Interviewer: What surface does the binder cover on this target, a DUF3795 domain-containing protein from Spirochaetota?

Designer: Mostly loops, where acidic side chains lie beside aromatic ones. The 66-residue minibinder meets them chiefly with two helices and the connecting loop. All the complexes here are models, and their binding outcomes are predicted, not measured.

Interviewer: The target sequence is: MNLEGKRDAYCGLYCGACPVFIQTAAAVADGKSDFSNPEGFCLGCKSSVVSGWCAECTLKSCAKAKGYDTCADCADYPCEPMKGFIEAGDWPYHIETPYNIALIKKEGKAAWMNHQKERWSCPGCGTAQDWYAKTCASCGKDQRGYEKKV

The starting binder, our first reference, is: QKMTDKQLKRRLRFLEREMKKNGGGLNVPPFYLLMMVKIFEKRKDKLSKKERKVLKKLKKRAKKLQ

Computed backbone of the complex, before any changes:
Amino acid sequence: MNLEGKRDAYCGLYCGACPVFIQTAAAVADGKSDFSNPEGFCLGCKSSVVSGWCAECTLKSCAKAKGYDTCADCADYPCEPMKGFIEAGDWPYHIETPYNIALIKKEGKAAWMNHQKERWSCPGCGTAQDWYAKTCASCGKDQRGYEKKV
Amino acid sequence: QKMTDKQLKRRLRFLEREMKKNGGGLNVPPFYLLMMVKIFEKRKDKLSKKERKVLKKLKKRAKKLQ
Repeated sequence: MNLEGKRDAYCGLYCGACPVFIQTAAAVADGKSDFSNPEGFCLGCKSSVVSGWCAECTLKSCAKAKGYDTCADCADYPCEPMKGFIEAGDWPYHIETPYNIALIKKEGKAAWMNHQKERWSCPGCGTAQDWYAKTCASCGKDQRGYEKKV
Repeated sequence: QKMTDKQLKRRLRFLEREMKKNGGGLNVPPFYLLMMVKIFEKRKDKLSKKERKVLKKLKKRAKKLQ
């Protein structure tokens, strides 16, 4: 089983900031290799280890069916399903999506990924931060994480 | 993005199996456990008595992670 993490999502989110991704990647680094039932683990929606949430994502299945790398490639963006995704109040980080899609269109995915890595790295110590981090667990520096709604 | 009752119960059974498999140790991402406990509590009326007992055990584990 390939355990390579994939941090770009079809929907334009950056999986490198997903708490499930970060914690799954940490478990892999600590020796976990059995993902025969991956329900609560995720290494990104383009990886071989996908949580039940991302496995059932309609934005993913739509982009895959159309052969797009991301929804940035789709002329119908922002479609009604995407608008619903962006406005999903339980998941406040979804508001990142239109800014991410615009940057992907303007500068390409590679440049966007570099920007996201910087955005979600602690400025004090470089440790990856999840979407909800208010302080870095490694060094204590303040982070600009979102409020949890669930 | 509302989870169906079937998906909800499948995820509860997944967490129960992970809990039993490790002698009560639960080797899932802590965020997933904390998130799912909140979702199960909001939809507790959809759970059987047996399933609610599983939820009580999961809540105890989630409390220790906080």

Each variant is compared with the reference, the best design so far. What happens with R11K/R43E?

Designer: Binder R11, in helix 1, forms salt bridges with target E39 and E56 and hydrogen-bonds to the G52 backbone. Binder R43, in helix 2, has no steady partner. The pair is predicted to impair binding. No reliable pose emerges, so contacts cannot tell us which swap is responsible.

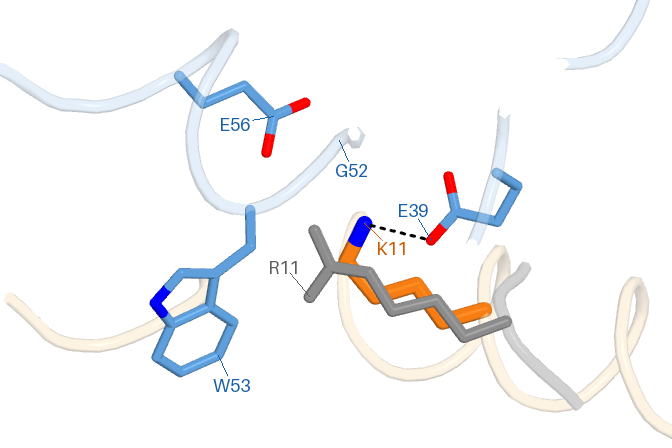
R11K beside target E39, G52, W53 and E56, with the old side chain gray, the new one orange and target residues blue. Each close-up shows one of several predicted models, with close polar atoms joined by dashes; a bond that most other predictions lack is treated as absent in the text.

Interviewer: What about F31W/Y32H?

Designer: Early in helix 2, F31 rests against target P19, V20 and Y132, while binder Y32 covers target G40. Predicted affinity falls sharply, and the binder's placement becomes uncertain. Tryptophan may be too bulky, or histidine too polar, for this patch.

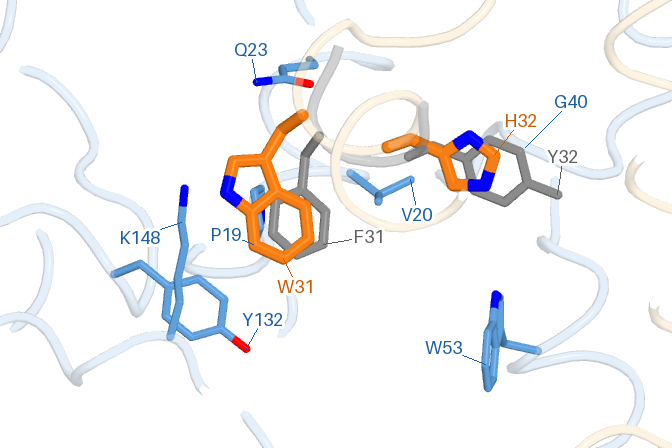
F31W/Y32H overlaid on the earlier pose, near target P19, V20, G40 and Y132.

Interviewer: And K2H/P29A?

Designer: K2, near the binder's N-terminus, makes no lasting contact; P29, in the connecting loop, touches target Q23, G40 and F41. This variant is predicted to bind far more tightly and becomes the reference. A29 meets target V20 and forms a backbone-to-backbone hydrogen bond with G40, while binder Y32 gains a hydrogen bond to target E39. Alanine has the backbone NH that proline lacks, a plausible explanation, though the swap is not isolated.

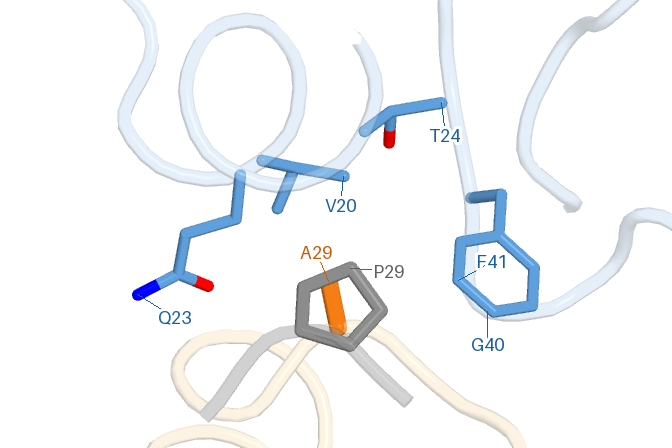
P29A with target V20, Q23, G40 and F41.

Interviewer: How does V28Q fare?

Designer: V28, in the same loop, lies against target G40. The calculation strongly disfavors glutamine and yields no dependable pose. A compact, branched, nonpolar side chain may help hold the loop against the target.

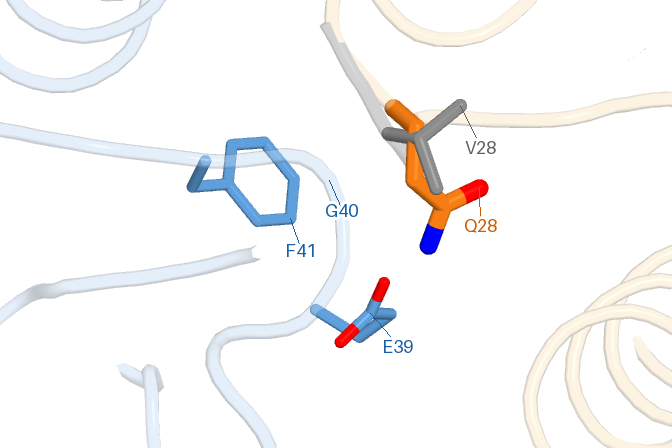
V28Q near target E39, G40 and F41.

Interviewer: What does R10Y/M36Y do?

Designer: R10 in helix 1 pairs with target E56, and M36 in helix 2 leans on target W53. The swaps are computed to be highly unfavorable, leaving the binding geometry unresolved. Losing a salt bridge could contribute, as could forcing a rigid ring into flexible methionine's place.

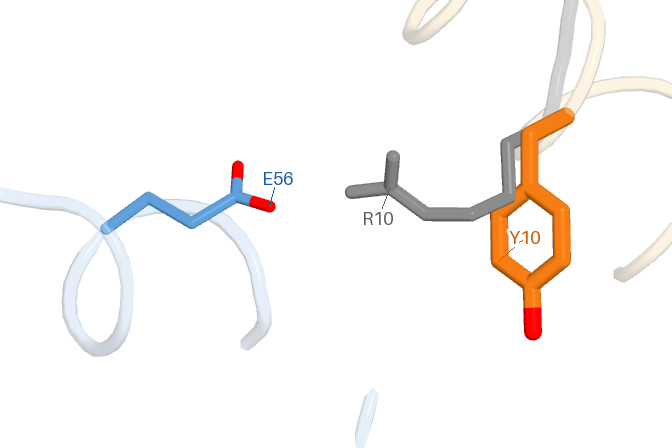
R10Y overlaid on the earlier pose, beside target E56.

Interviewer: And P30Y?

Designer: P30 begins helix 2 and touches target Q23. The variant is predicted to bind much more weakly, with no trustworthy placement. Proline often suits the start of a helix, and a large ring may not fit here.

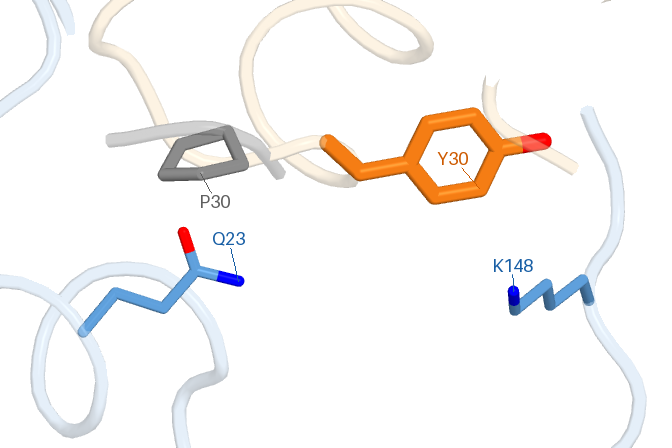
P30Y with target Q23 and K148.

Interviewer: What comes of Q7H/F31W?

Designer: Q7 in helix 1 hydrogen-bonds to target E56, and binder F31 occupies the patch around target P19. Predicted affinity drops steeply, and no clear pose remains. Both variants containing F31W fare badly, which casts suspicion on the larger ring, although neither changes it alone.

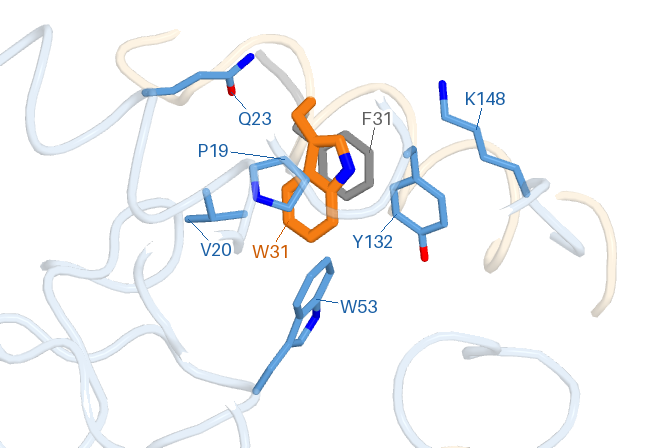
F31W overlaid on the earlier pose, among target P19, V20, Q23 and Y132.

Interviewer: How about N27H/V28P?

Designer: In the binder's loop, N27 hydrogen-bonds to target K32 and touches F41, while binder V28 meets target G40. Together the swaps are predicted to impair binding severely. The new contacts are uncertain, but histidine might disrupt the hydrogen bond, or proline might bend the loop away.

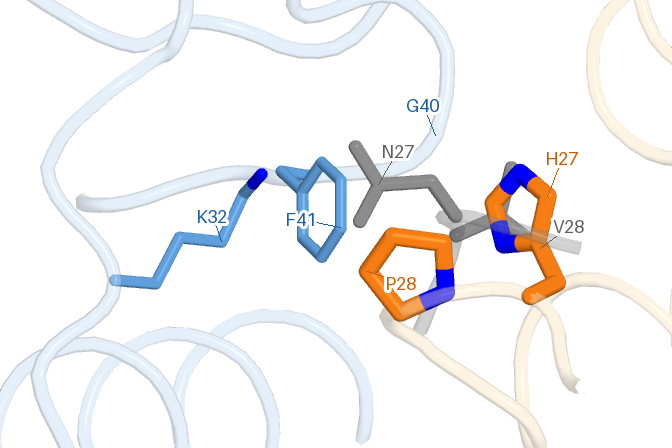
N27H/V28P overlaid on the earlier pose, near target K32, G40 and F41.

Interviewer: What about R11K by itself?

Designer: In this reference, R11 engages target E39, E56, W53 and the G52 backbone. Lysine is predicted to improve binding and is carried forward. It keeps both salt bridges and the hydrogen bond, so the contacts do not explain the gain. The earlier R11K/R43E result may reflect R43E or the different starting sequence.

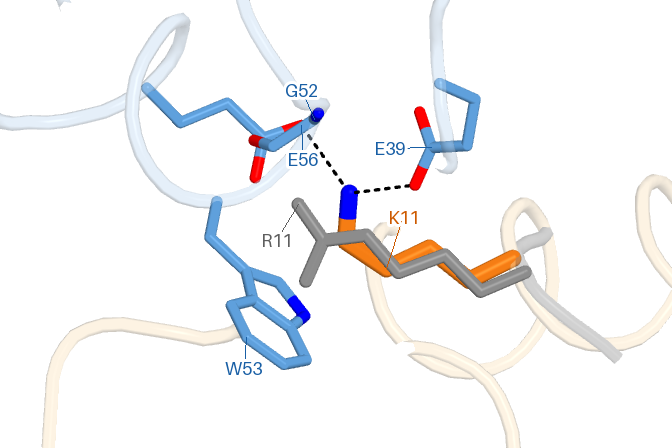
R11K among target E39, G52, W53 and E56.

Interviewer: And Q7E/K42R?

Designer: Q7 lies against target E56, and K42 in helix 2 forms a salt bridge with target D90. Predicted affinity falls. R42 preserves its bridge, but E7 puts a negative charge beside target E56, which loses its bridge to binder K11. Repulsion between the acids is the likely cause.

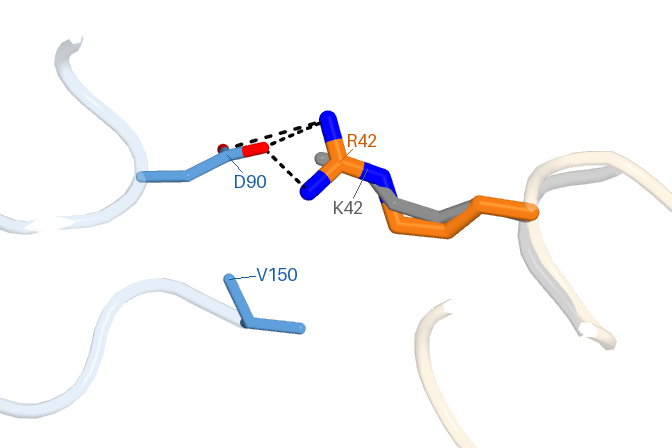
K42R near target D90 and V150.

Interviewer: What happens with E18D/K38R?

Designer: E18 in helix 1 has no regular target contact; K38 in helix 2 touches target V150. The pair is favored by the calculation and becomes the reference. R38 adds a hydrogen bond to the V150 backbone, and binder M35 gains contact with target K148. Arginine's reach and multiple hydrogen-bond donors may help, though E18D could also contribute.

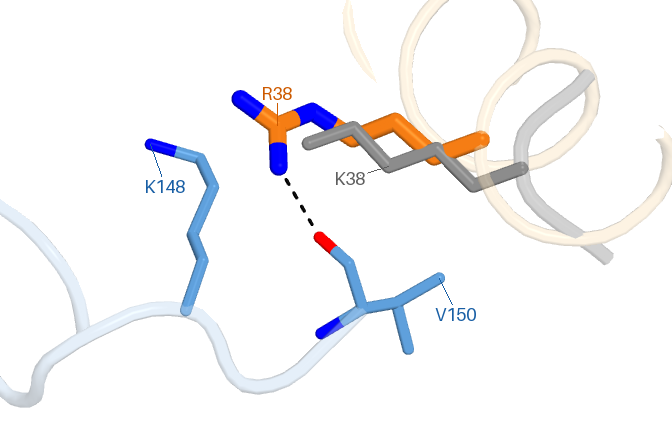
K38R beside target K148 and V150.

Interviewer: How does K11R/Y32F compare?

Designer: K11 bridges target E39 and E56. Binder Y32 hydrogen-bonds to target E39 and also touches G40 and W53. The variant is predicted to bind more weakly. R11 retains the bridges and F32 the packing, but the tyrosine's hydrogen bond is gone. Both that loss and the reversal of a favorable swap probably matter.

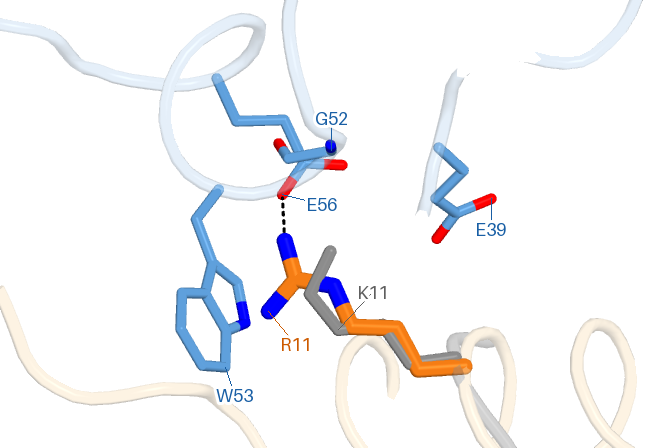
K11R with target E39, G52, W53 and E56.

Interviewer: And F14Y?

Designer: F14 in helix 1 rests on target N37 and E39. Predicted affinity is essentially unchanged, so the reference keeps phenylalanine. Y14 hydrogen-bonds to the target's N37 backbone, perhaps only repaying the cost of taking its hydroxyl out of water.

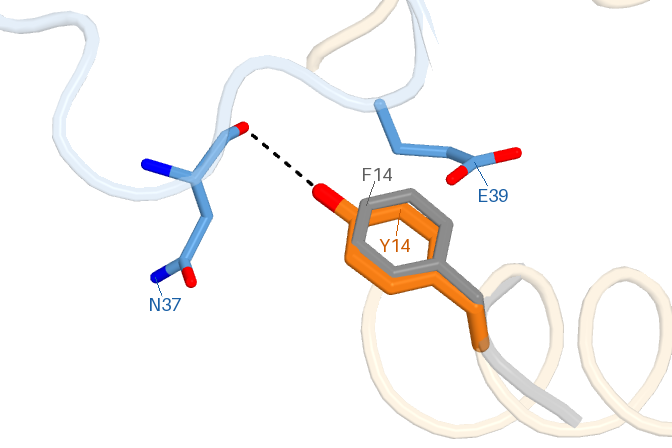
F14Y beside target N37 and E39.

Interviewer: What about M36W/K42G?

Designer: M36 contacts target W53, and binder K42 pairs with target D90. This combination is computed to be strongly unfavorable. W36 still meets target W53, but the D90 bridge disappears, as do the bonds from binder R10 and K11 to target E56 and G52, respectively. The bulky ring may displace helix 1, and glycine may destabilize helix 2.

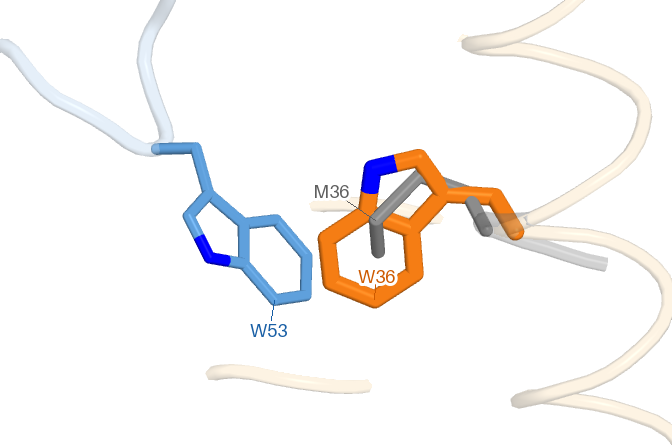
M36W next to target W53.

Interviewer: What does Q1R/I39H do?

Designer: The N-terminal Q1 only grazes target F85, A88 and W91; I39 in helix 2 sits against target W91 and V150. The calculation disfavors the pair. R1 also makes only glancing contact, while H39 touches target W53 and W91 but leaves V150. Histidine may be too polar for this hydrophobic surface.

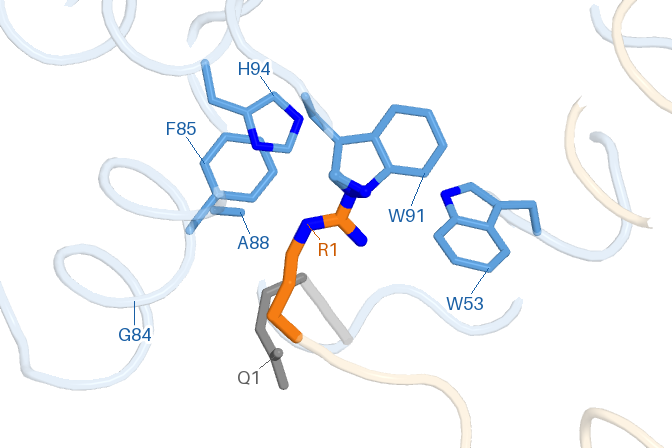
Q1R near target W53, F85, A88 and W91.

Interviewer: And F31Y?

Designer: F31 now nestles among target P19, V20, W53, Y132 and K148. Adding a hydroxyl is predicted to impair binding. Y31 keeps its backbone hydrogen bond to target Q23 but loses touch with W53 and K148, suggesting a snug site with little room for a polar tip.

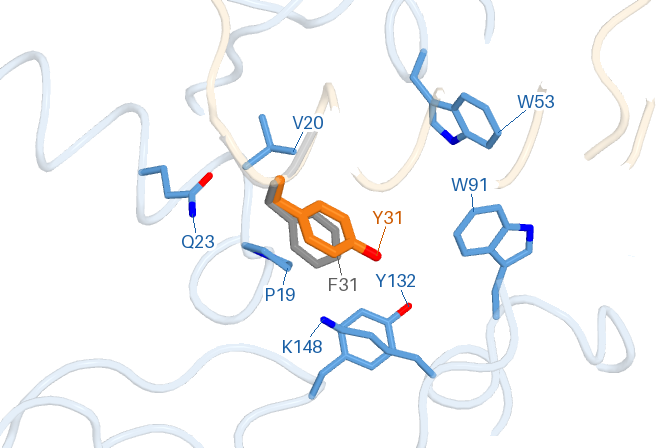
F31Y among target P19, V20, W53, Y132 and K148.

Interviewer: How does V28S/M35I turn out?

Designer: V28 touches target G40, and M35 in helix 2 reaches target W53, W91, K148 and V150. Predicted affinity falls a long way, and the model cannot place the binder reliably. Serine offers less nonpolar surface, and branched isoleucine may lack methionine's reach.

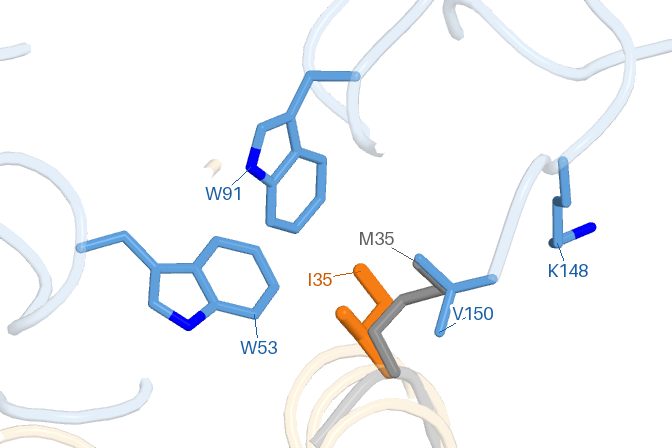
M35I overlaid on the earlier pose, among target W53, W91, K148 and V150.

Interviewer: What about P30F/M35K?

Designer: P30 meets target Q23, while binder M35 lies against target W53 and W91. The variant is predicted to bind far more weakly, without a well-defined pose. Phenylalanine may repeat the trouble with P30Y, and lysine may bury an unpaired charge.

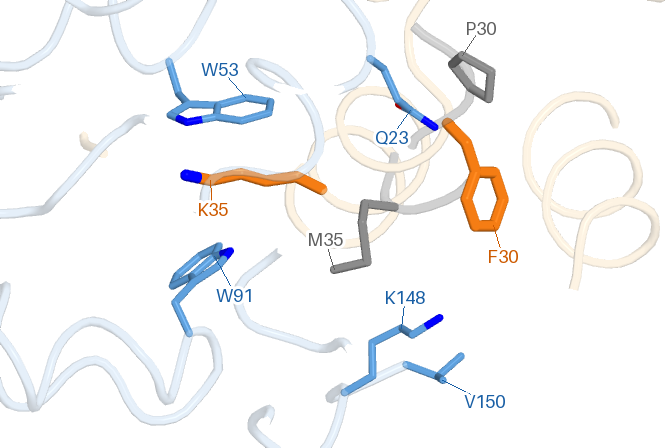
P30F/M35K with target Q23, W53, W91, K148 and V150.

Interviewer: Which design is best overall?

Designer: The one carrying K2H/R11K/E18D/P29A/K38R. Its interface is modeled confidently, and it is predicted to bind far more tightly than the start.

Its sequence is: QHMTDKQLKRKLRFLERDMKKNGGGLNVAPFYLLMMVRIFEKRKDKLSKKERKVLKKLKKRAKKLQ

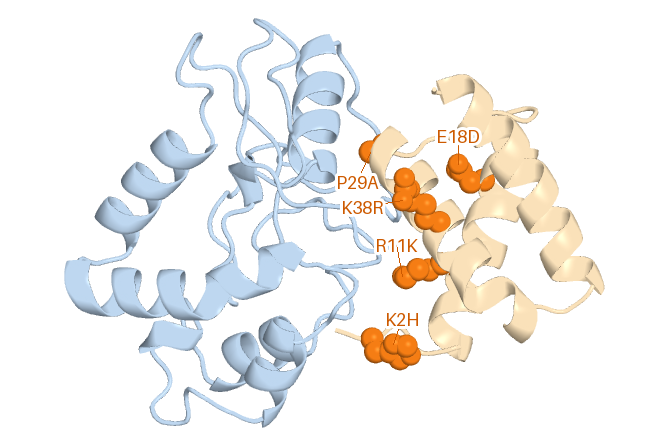
The whole final complex, with the target pale blue, the binder pale orange and side chains that differ from the start as orange spheres.

Interviewer: So what does this target want from a binder?

Designer: The predictions favor positive charges facing its acids: binder R10 and K11 at the target's E39 and E56 patch, and binder K42 at target D90. They favor neutral Q7 near that patch, and binder R38 reaching the target's V150 backbone. In the binder's loop, they favor N27, compact V28 and an alanine at 29 whose backbone can bond to target G40, followed by P30.

Along helix 2, the preferred residues are phenylalanine at 31, a hydrogen-bonding tyrosine at 32, flexible methionines at 35 and 36, and nonpolar I39, together covering the target's hydrophobic surface from P19 to W53 and W91. The calculation disfavors variants with an acid at binder position 7, aromatic rings at 30 or 36, a larger side chain at 31, or polar residues at 28, 35 or 39, though many of these preferences rest on paired swaps.